A minibinder for a cyanobacterial response regulator

A phenylalanine on a helix, with arginines and lysines in the neighbouring turns, marked the site in this study. The target was a response regulator from Cyanophyceae, a protein with a CheY-like receiver domain and a winged-helix DNA-binding domain.

Target sequence used: MSCILIAEDERRITAFIDKGLRKYGFSTAIATDGEQAVLMAQSDKFDLLLLDLGLLVKDGWTVLAELRQQGKQLPIIIVTARDDVAEKKVGLQYEANDYLTKPFRFQDLLARVHNHLGSGLMK

Starting binder, 65 residues: DEFFREDLLFFVEAFKDDLEDFEAFYKLQKAPIKEYAKKAKKKEERKFYKKILKRMEKILKRLKQ

Predicted complex (target, then binder):
């Protein structure tokens, strides 16, 4: 059973993602701010991170950069409402494995999760 | 497609009794539902998307009472 870390501070969005992923056989855990997201992802208990860019305390770009600087290779899918122009950072956009903008169909998220499970930046 | 429609039915039932969850679900899915209704070539698919939106709006009104 694959375990997915959901880094998102909006409970209503996490409930949607959590219930959908559980329907399809995943286990999940939720980080509600960027500092928690880094701490939880460091545990190596997760097979994939769904990362919102607008996290409190530590934004998602910083989370992404810190995890990669620490050598964490877990797949990271950015899931956010921000458009490409405002959210893209030179260099950092290549550290994530995929992007999905809100609003999204659950099936679009699921397809990305399946596509990236077991892959990392080196795979 | 079939999976999107199946997911919508699942989420409507899963969230129908919680205002905060249902409102978030509605706000997240309203635009995708309208896009699929617009793209659907079969009349039955367009009817489904219109009916599910109406059902979701009825549930929201009920939850807000």
């Amino acid at each position: 059973m694959s375990c997915i870390l959901i880094a998102e501070d909006e409970r209503r969005i996490t409930a949607f993602i959590d219930k959908g992923l559980r329907k399809y056989g995943f286990s999940t855990a939720i980080a509600t701010d960027g500092e928690q997201a880094v701490l939880m992802a460091q545990s190596d208990k997760f097979d994939l991170l769904l990362l919102d860019l607008g996290l409190l305390v530590k934004d998602g770009w910083t989370v992404l950069a810190e995890l990669r600087q620490q050598g964490k290779q877990l797949p990271i899918i950015i899931v956010t409402a921000r458009d490409d122009v405002a959210e893209k950072k030179v260099g950092l956009q290549y550290e994530a494995n995929d992007y999905l903008t809100k609003p999204f169909r659950f099936q679009d998220l699921l397809a990305r999760v399946h596509n990236h499970l077991g892959s990392g930046l080196m795979k | 497609d079939e999976f999107f429609r199946e997911d919508l039915l699942f989420f409507v039932e899963a969230f129908k009794d919680d205002l905060e969850d249902f409102e978030a679900f509605y706000k997240l899915q309203k635009a995708p539902i309208k896009e699929y209704a617009k793209k659907a070539k079969k009349k039955e698919e367009r009817k489904f998307y219109k009916k599910i939106l109406k059902r979701m709006e009825k549930i929201l009104k009920r939850l807000k009472q």

Every structure and effect described here was computed rather than measured.

In the starting model, two binder helices lay against the target. The binder's Phe11, Phe15, Phe25 and Leu28 gathered around that central phenylalanine, Phe16, while its Asp7 and Asp21 formed salt bridges with target Lys23 and Arg11, respectively. Each variant was made from and compared with the best design so far, called the baseline.

The first mutation, A24F, replaced an alanine on the binder's second helix that rested against target Arg12. It was predicted to stabilize binding and became the baseline. The new ring kept Arg12 and also reached target Ile13, probably covering nonpolar surface that a methyl group had left open.

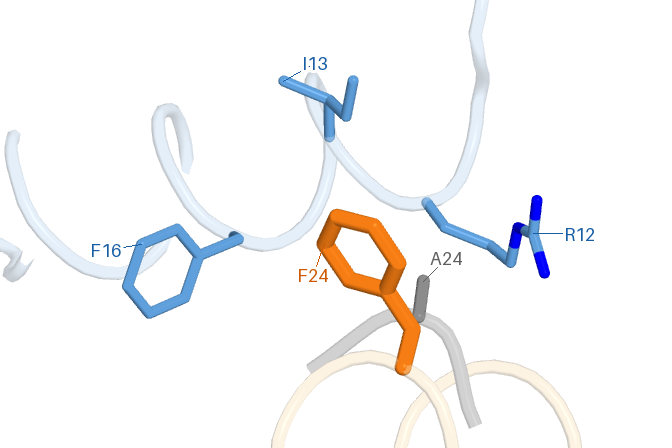
A24F, with the old side chain in gray, the new one in orange and target Arg12, Ile13 and Phe16 in blue. Only one of the repeated predictions is pictured each time, with dashes for its possible hydrogen bonds; the description keeps to bonds found in a majority of the models.

F15V shortened a first-helix residue that lay across target Ala15, Phe16 and Lys19. According to the model, it likely diminished binding greatly, and it was discarded. The variant could not be placed reliably on the target. Valine was presumably too short to span the three residues that the ring had covered.

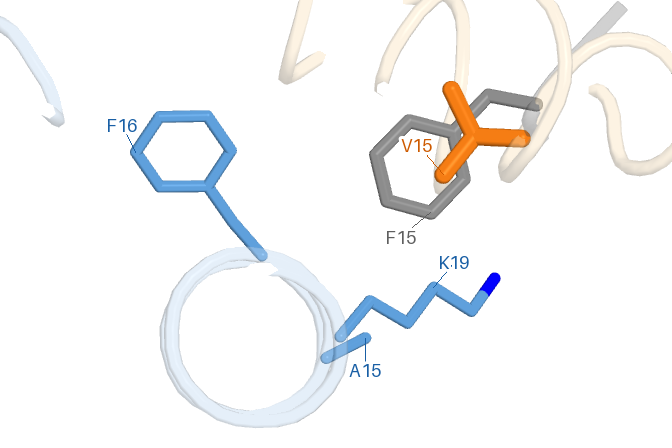
F15V beside target Ala15, Phe16 and Lys19.

F10D put a carboxylate on the first helix, where a ring had leaned on target Lys19 and Lys23. For predicted binding it was very harmful, and Phe10 stayed. No dependable arrangement of the complex emerged. Lysine carries its charge on a hydrocarbon stem, and the loss of packing against two such stems may have been the cost.

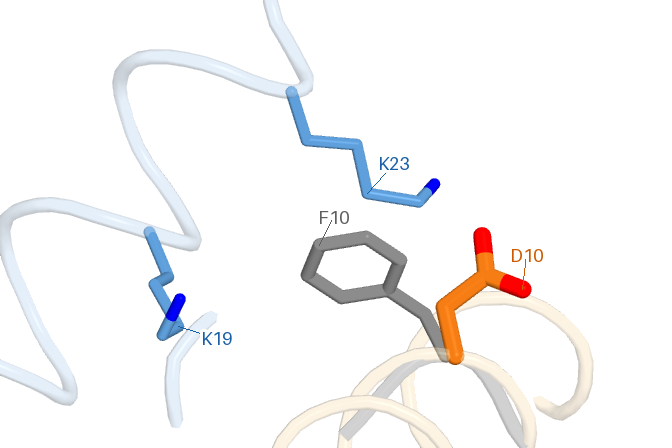
F10D, overlaid on the earlier design's pose, with target Lys19 and Lys23.

Q29F replaced a second-helix glutamine that formed a hydrogen bond to the backbone of target Phe104. The computed effect was strongly destabilizing, so the baseline stood. The binder's position became uncertain. A phenyl ring cannot make the hydrogen bonds of an amide, and its bulk may also have been hard to accommodate beside the target loop.

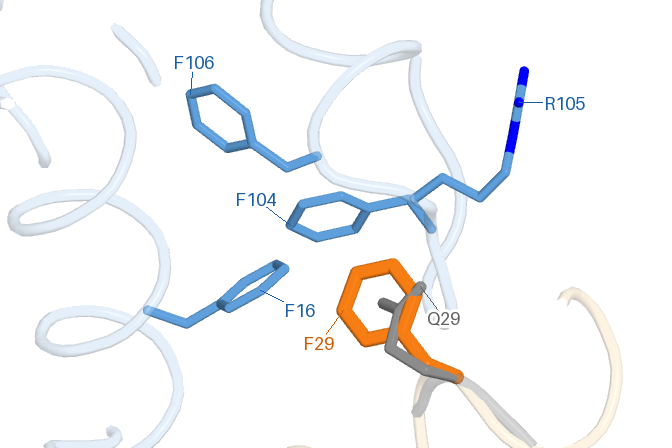
Q29F, overlaid on the earlier design's pose, with target Phe16, Phe104, Arg105 and Phe106.

D7Y altered the first-helix aspartate that paired with target Lys23 and hydrogen-bonded to target Tyr24 and Gln107. The model indicated much weaker binding, and the mutation was dropped. It gave no trustworthy geometry, but a large neutral ring was unlikely to substitute for a compact carboxylate serving three polar partners.

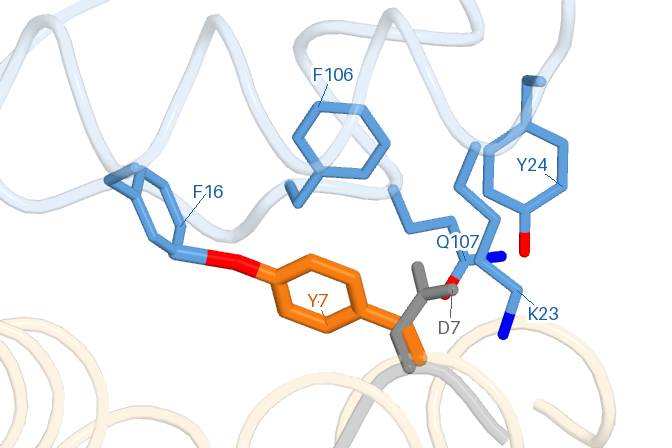
D7Y among target residues including Lys23, Tyr24 and Gln107.

E20Y exchanged a second-helix glutamate that formed a salt bridge with target Arg11 and lay against Arg12. It was inconsequential for predicted binding and was not kept. The tyrosine still met Arg12, although binder positions 20 and 21 both lost their bridges to Arg11. Either the bridges were worth little or the ring's packing made up for them.

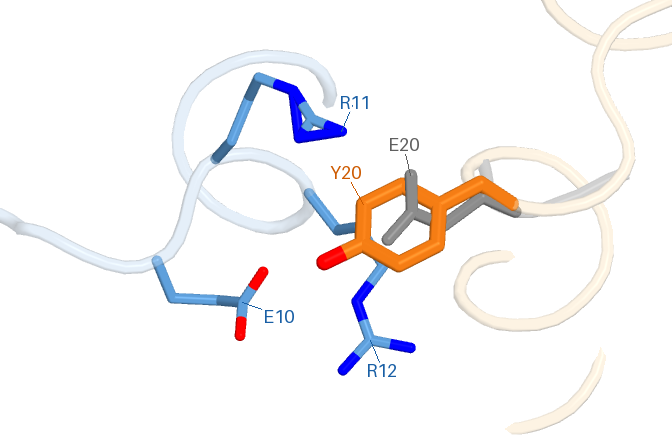
E20Y near target Glu10, Arg11 and Arg12.

L28I moved the branch point of a second-helix side chain that touched target Phe16 and Pro103. The prediction was roughly neutral, and leucine remained. Isoleucine only grazed target Pro103 and Phe104, which suggested that close packing at this position contributed little.

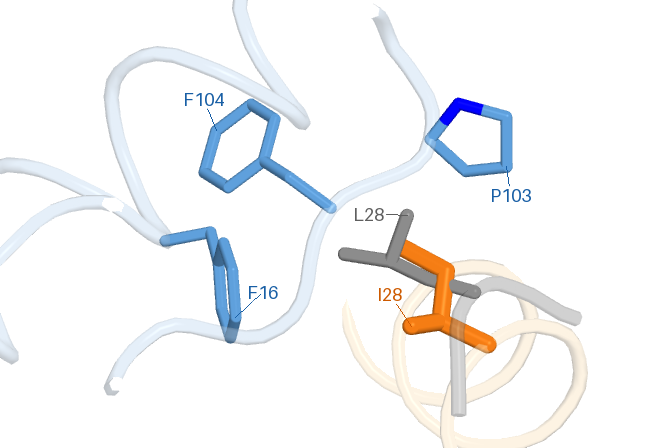
L28I with target Phe16, Pro103 and Phe104.

One variant combined D7L, F10W and F24Y. In the baseline, Asp7 engaged target Lys23, Tyr24 and Gln107, Phe10 met target Lys19 and Lys23, and Phe24 covered target Arg12 and Ile13. By the model's account, the set likely diminished binding severely, and none of it was retained. No reliable complex was obtained. Loss of the Asp7 carboxylate was a plausible cause, given D7Y, but the three effects could not be separated.

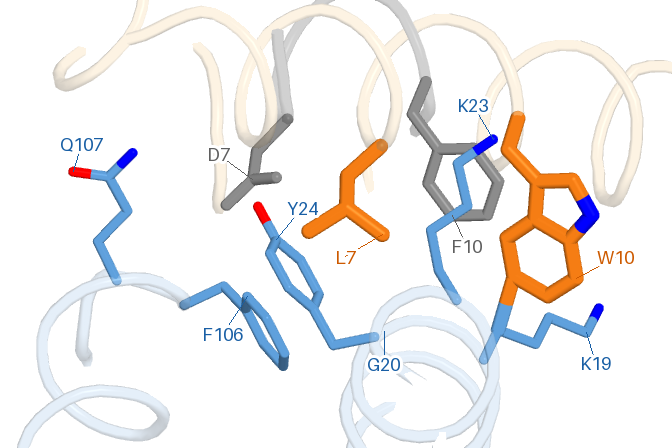
D7L and F10W with target residues including Lys19, Lys23, Tyr24 and Gln107.

D21V removed the second-helix aspartate that paired with target Arg11. It was beneficial for predicted binding and entered the baseline. Valine settled against target Arg12 and Ala15, binder Asp18 took up a salt bridge to Arg11, and binder Phe24 now reached target Phe16. The design seemed to have gained nonpolar packing while a nearby loop took over the charge pairing.

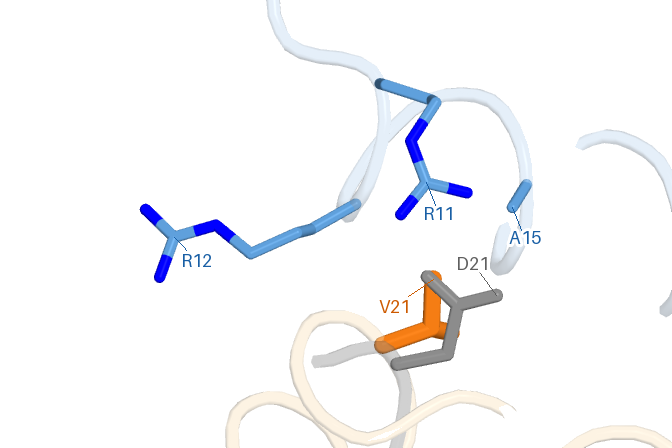
D21V beside target Arg11, Arg12 and Ala15.

F24A restored the original alanine in place of the ring that now touched target Arg12, Ile13 and Phe16. It was computed to be strongly destabilizing, and Phe24 stayed. Alanine reached only Arg12. New contacts elsewhere, with target Phe104 and Arg105, apparently could not repay the loss of cover over Ile13 and Phe16.

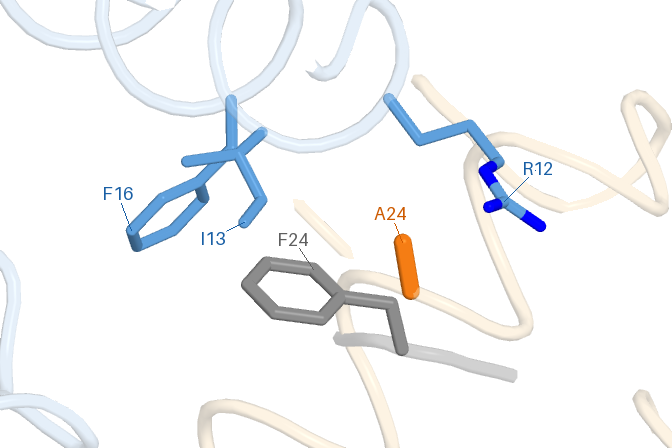
F24A with target Arg12, Ile13 and Phe16.

F3K changed a residue near the binder's amino terminus that only brushed target Tyr24 and Gln107. The model suggested enhanced binding, and the mutation was carried forward. Lysine made the same marginal contacts, so they did not explain the gain. A largely exposed position may simply have been a poor place for a big hydrophobic ring.

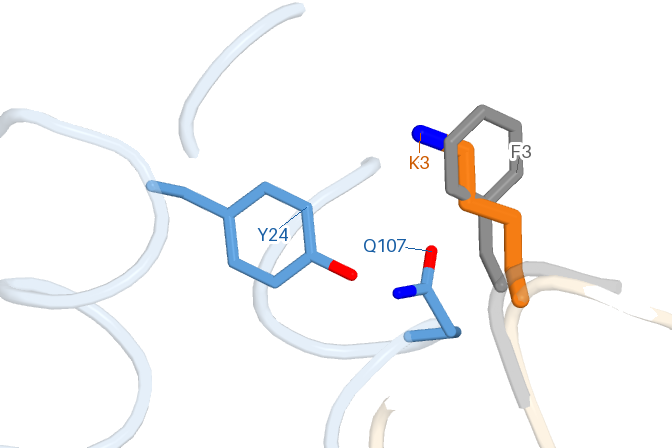
F3K near target Tyr24 and Gln107.

F24L put a smaller, aliphatic side chain where the binder's ring met target Arg12, Ile13 and Phe16. For modelled binding it was very harmful, and it was set aside. Leucine held Arg12 and Ile13 but missed Phe16, and contacts gained elsewhere did not compensate. Together with the alanine result, this implied that the position needed the reach or flat face of the ring as well as its hydrophobicity.

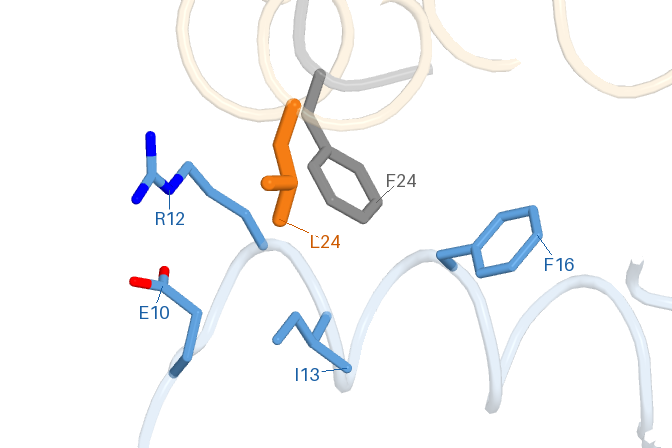
F24L with target Glu10, Arg12, Ile13 and Phe16.

F10D was then made on the newer baseline, in which Phe10 still lay against target Lys19 and Lys23. It was again predicted to be strongly destabilizing and was rejected. This time the contacts could be read: aspartate formed a salt bridge with Lys23 but left Lys19, and binder Phe24 slipped off target Phe16. An exposed ion pair, which must compete with water, appeared a poor exchange for a ring across both lysines.

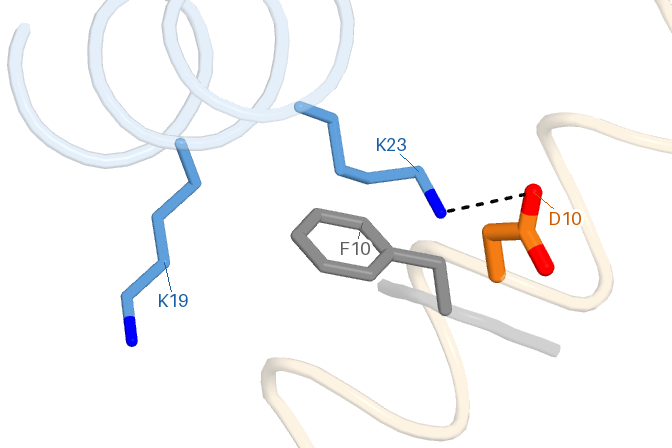
F10D beside target Lys19 and Lys23.

E20D took one methylene from the binder glutamate that paired with target Arg11 and rested on Arg12. Judging from the model, it likely enhanced binding, and it joined the baseline. Aspartate kept both interactions, so the contacts offered no explanation. A shorter side chain may have given up less freedom in forming the same bridge.

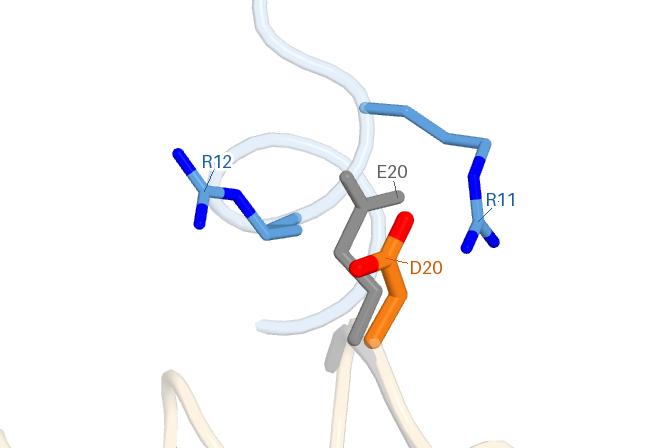
E20D with target Arg11 and Arg12.

L28S placed a small polar group where leucine touched target Phe16 and Pro103. The change was inconsequential for computed binding, and the baseline kept leucine. Serine scarcely reached Pro103, while binder Phe4 met target Arg105 and binder Gln29 bonded to the backbone of target Phe104. As with isoleucine, the packing at position 28 seemed dispensable.

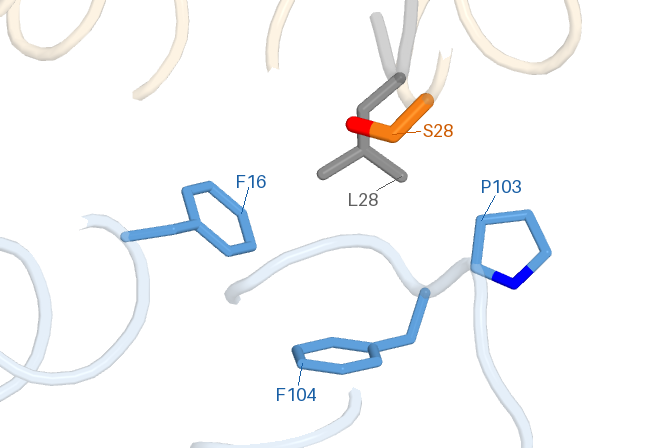
L28S near target Phe16, Pro103 and Phe104.

A40G removed the methyl group of a binder loop residue that had no persistent contact with the target. The predicted effect was strongly destabilizing, so alanine was retained. Glycine made no lasting contact either, yet binder Asp7 lost its bridge to target Lys23 and binder Phe24 lost target Phe16. A more flexible loop may have disturbed the setting of the helices, although the contacts showed no direct cause.

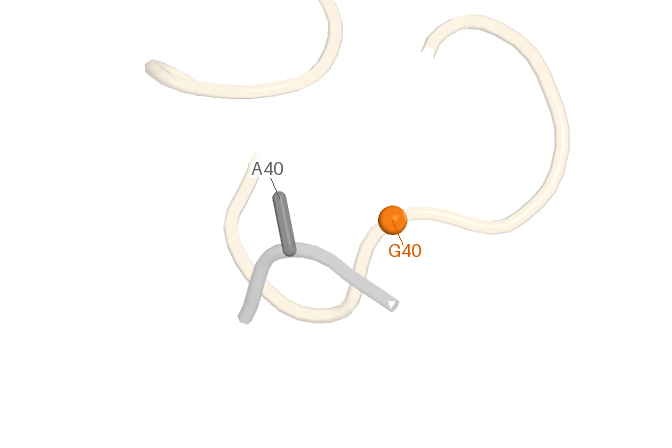
A40G in the binder, with no target residue close enough to be drawn.

V21E returned a negative charge to the position where valine lay against target Arg12 and Ala15. The model pointed to diminished binding, and valine stayed. Glutamate bridged to target Arg11 and kept Ala15 but gave up Arg12, and binder Phe24 again parted from target Phe16. Both acids had now fared worse than valine, which suggested that compact nonpolar packing mattered more here than a salt bridge.

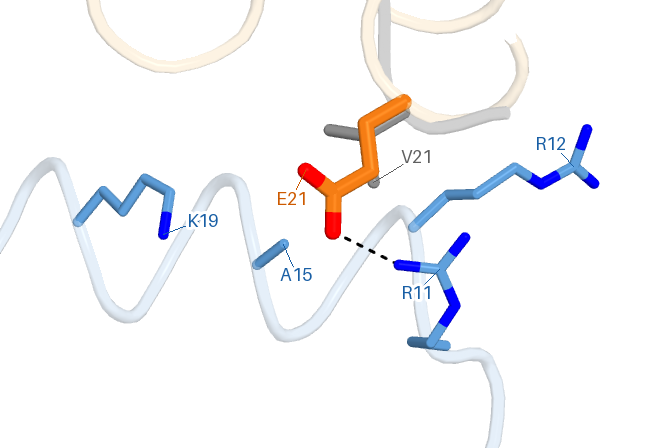
V21E with target Arg11, Arg12, Ala15 and Lys19.

K3A, V12I and A14E were made together on the binder's first helix. Lys3 by then rested against target Gln107, whereas Val12 and Ala14 had no consistent target partner. The combination was beneficial for predicted binding and was adopted. Ala3 kept the Gln107 contact, Ile12 still had no regular partner, and Glu14 just grazed target Lys19. Better helix formation or attraction to the basic surface may have helped, but the contacts changed little and no single mutation could be credited.

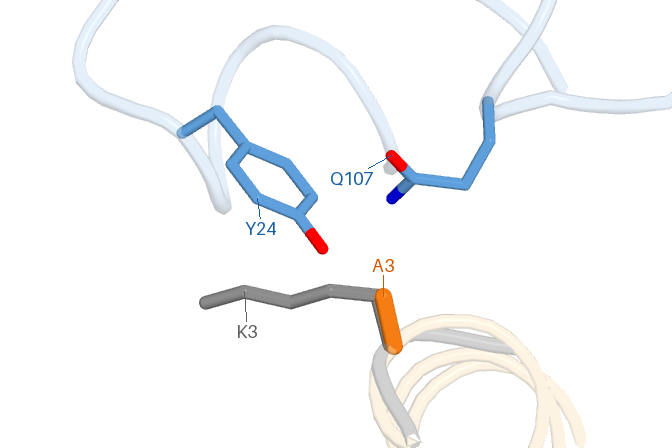
K3A beside target Tyr24 and Gln107.

This variant was the best design overall, with far better predicted binding than the start and a confidently modelled interface. It differed from the start by F3A, V12I, A14E, E20D, D21V and A24F.

Final binder: DEAFREDLLFFIEEFKDDLDVFEFFYKLQKAPIKEYAKKAKKKEERKFYKKILKRMEKILKRLKQ

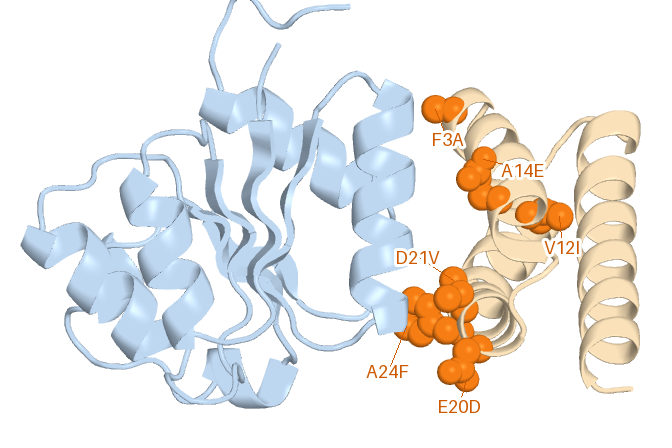
The whole final complex, with the target in pale blue, the binder in pale orange and side chains that differ from the start as orange spheres.

For this target, the predictions favored an aromatic core with acidic residues at its edges. Binder Phe11, Phe15, Phe24 and Phe25 surrounded target Phe16, and binder Phe10 covered target Lys19 and Lys23. Phenylalanine outperformed every alternative tried at positions 10, 15 and 24, while positions 11 and 25 were never varied. Beside the core, position 21 did best with a compact nonpolar valine against target Arg12 and Ala15. At one edge, binder Asp7 held target Lys23, Tyr24 and Gln107. At the other, binder Asp18 and Asp20 paired with target Arg11, and aspartate was preferred to glutamate at position 20. Binder position 28 tolerated change, and position 3 did better without its ring.

The changes to avoid, on these predictions, were smaller side chains at binder positions 15 and 24, a bulky ring in place of Asp7 or Gln29, and glycine at loop position 40. Acids at positions 10 and 21 were also disfavored even when they formed salt bridges, which suggested that the target's lysines and arginines served as packing surfaces as well as charges.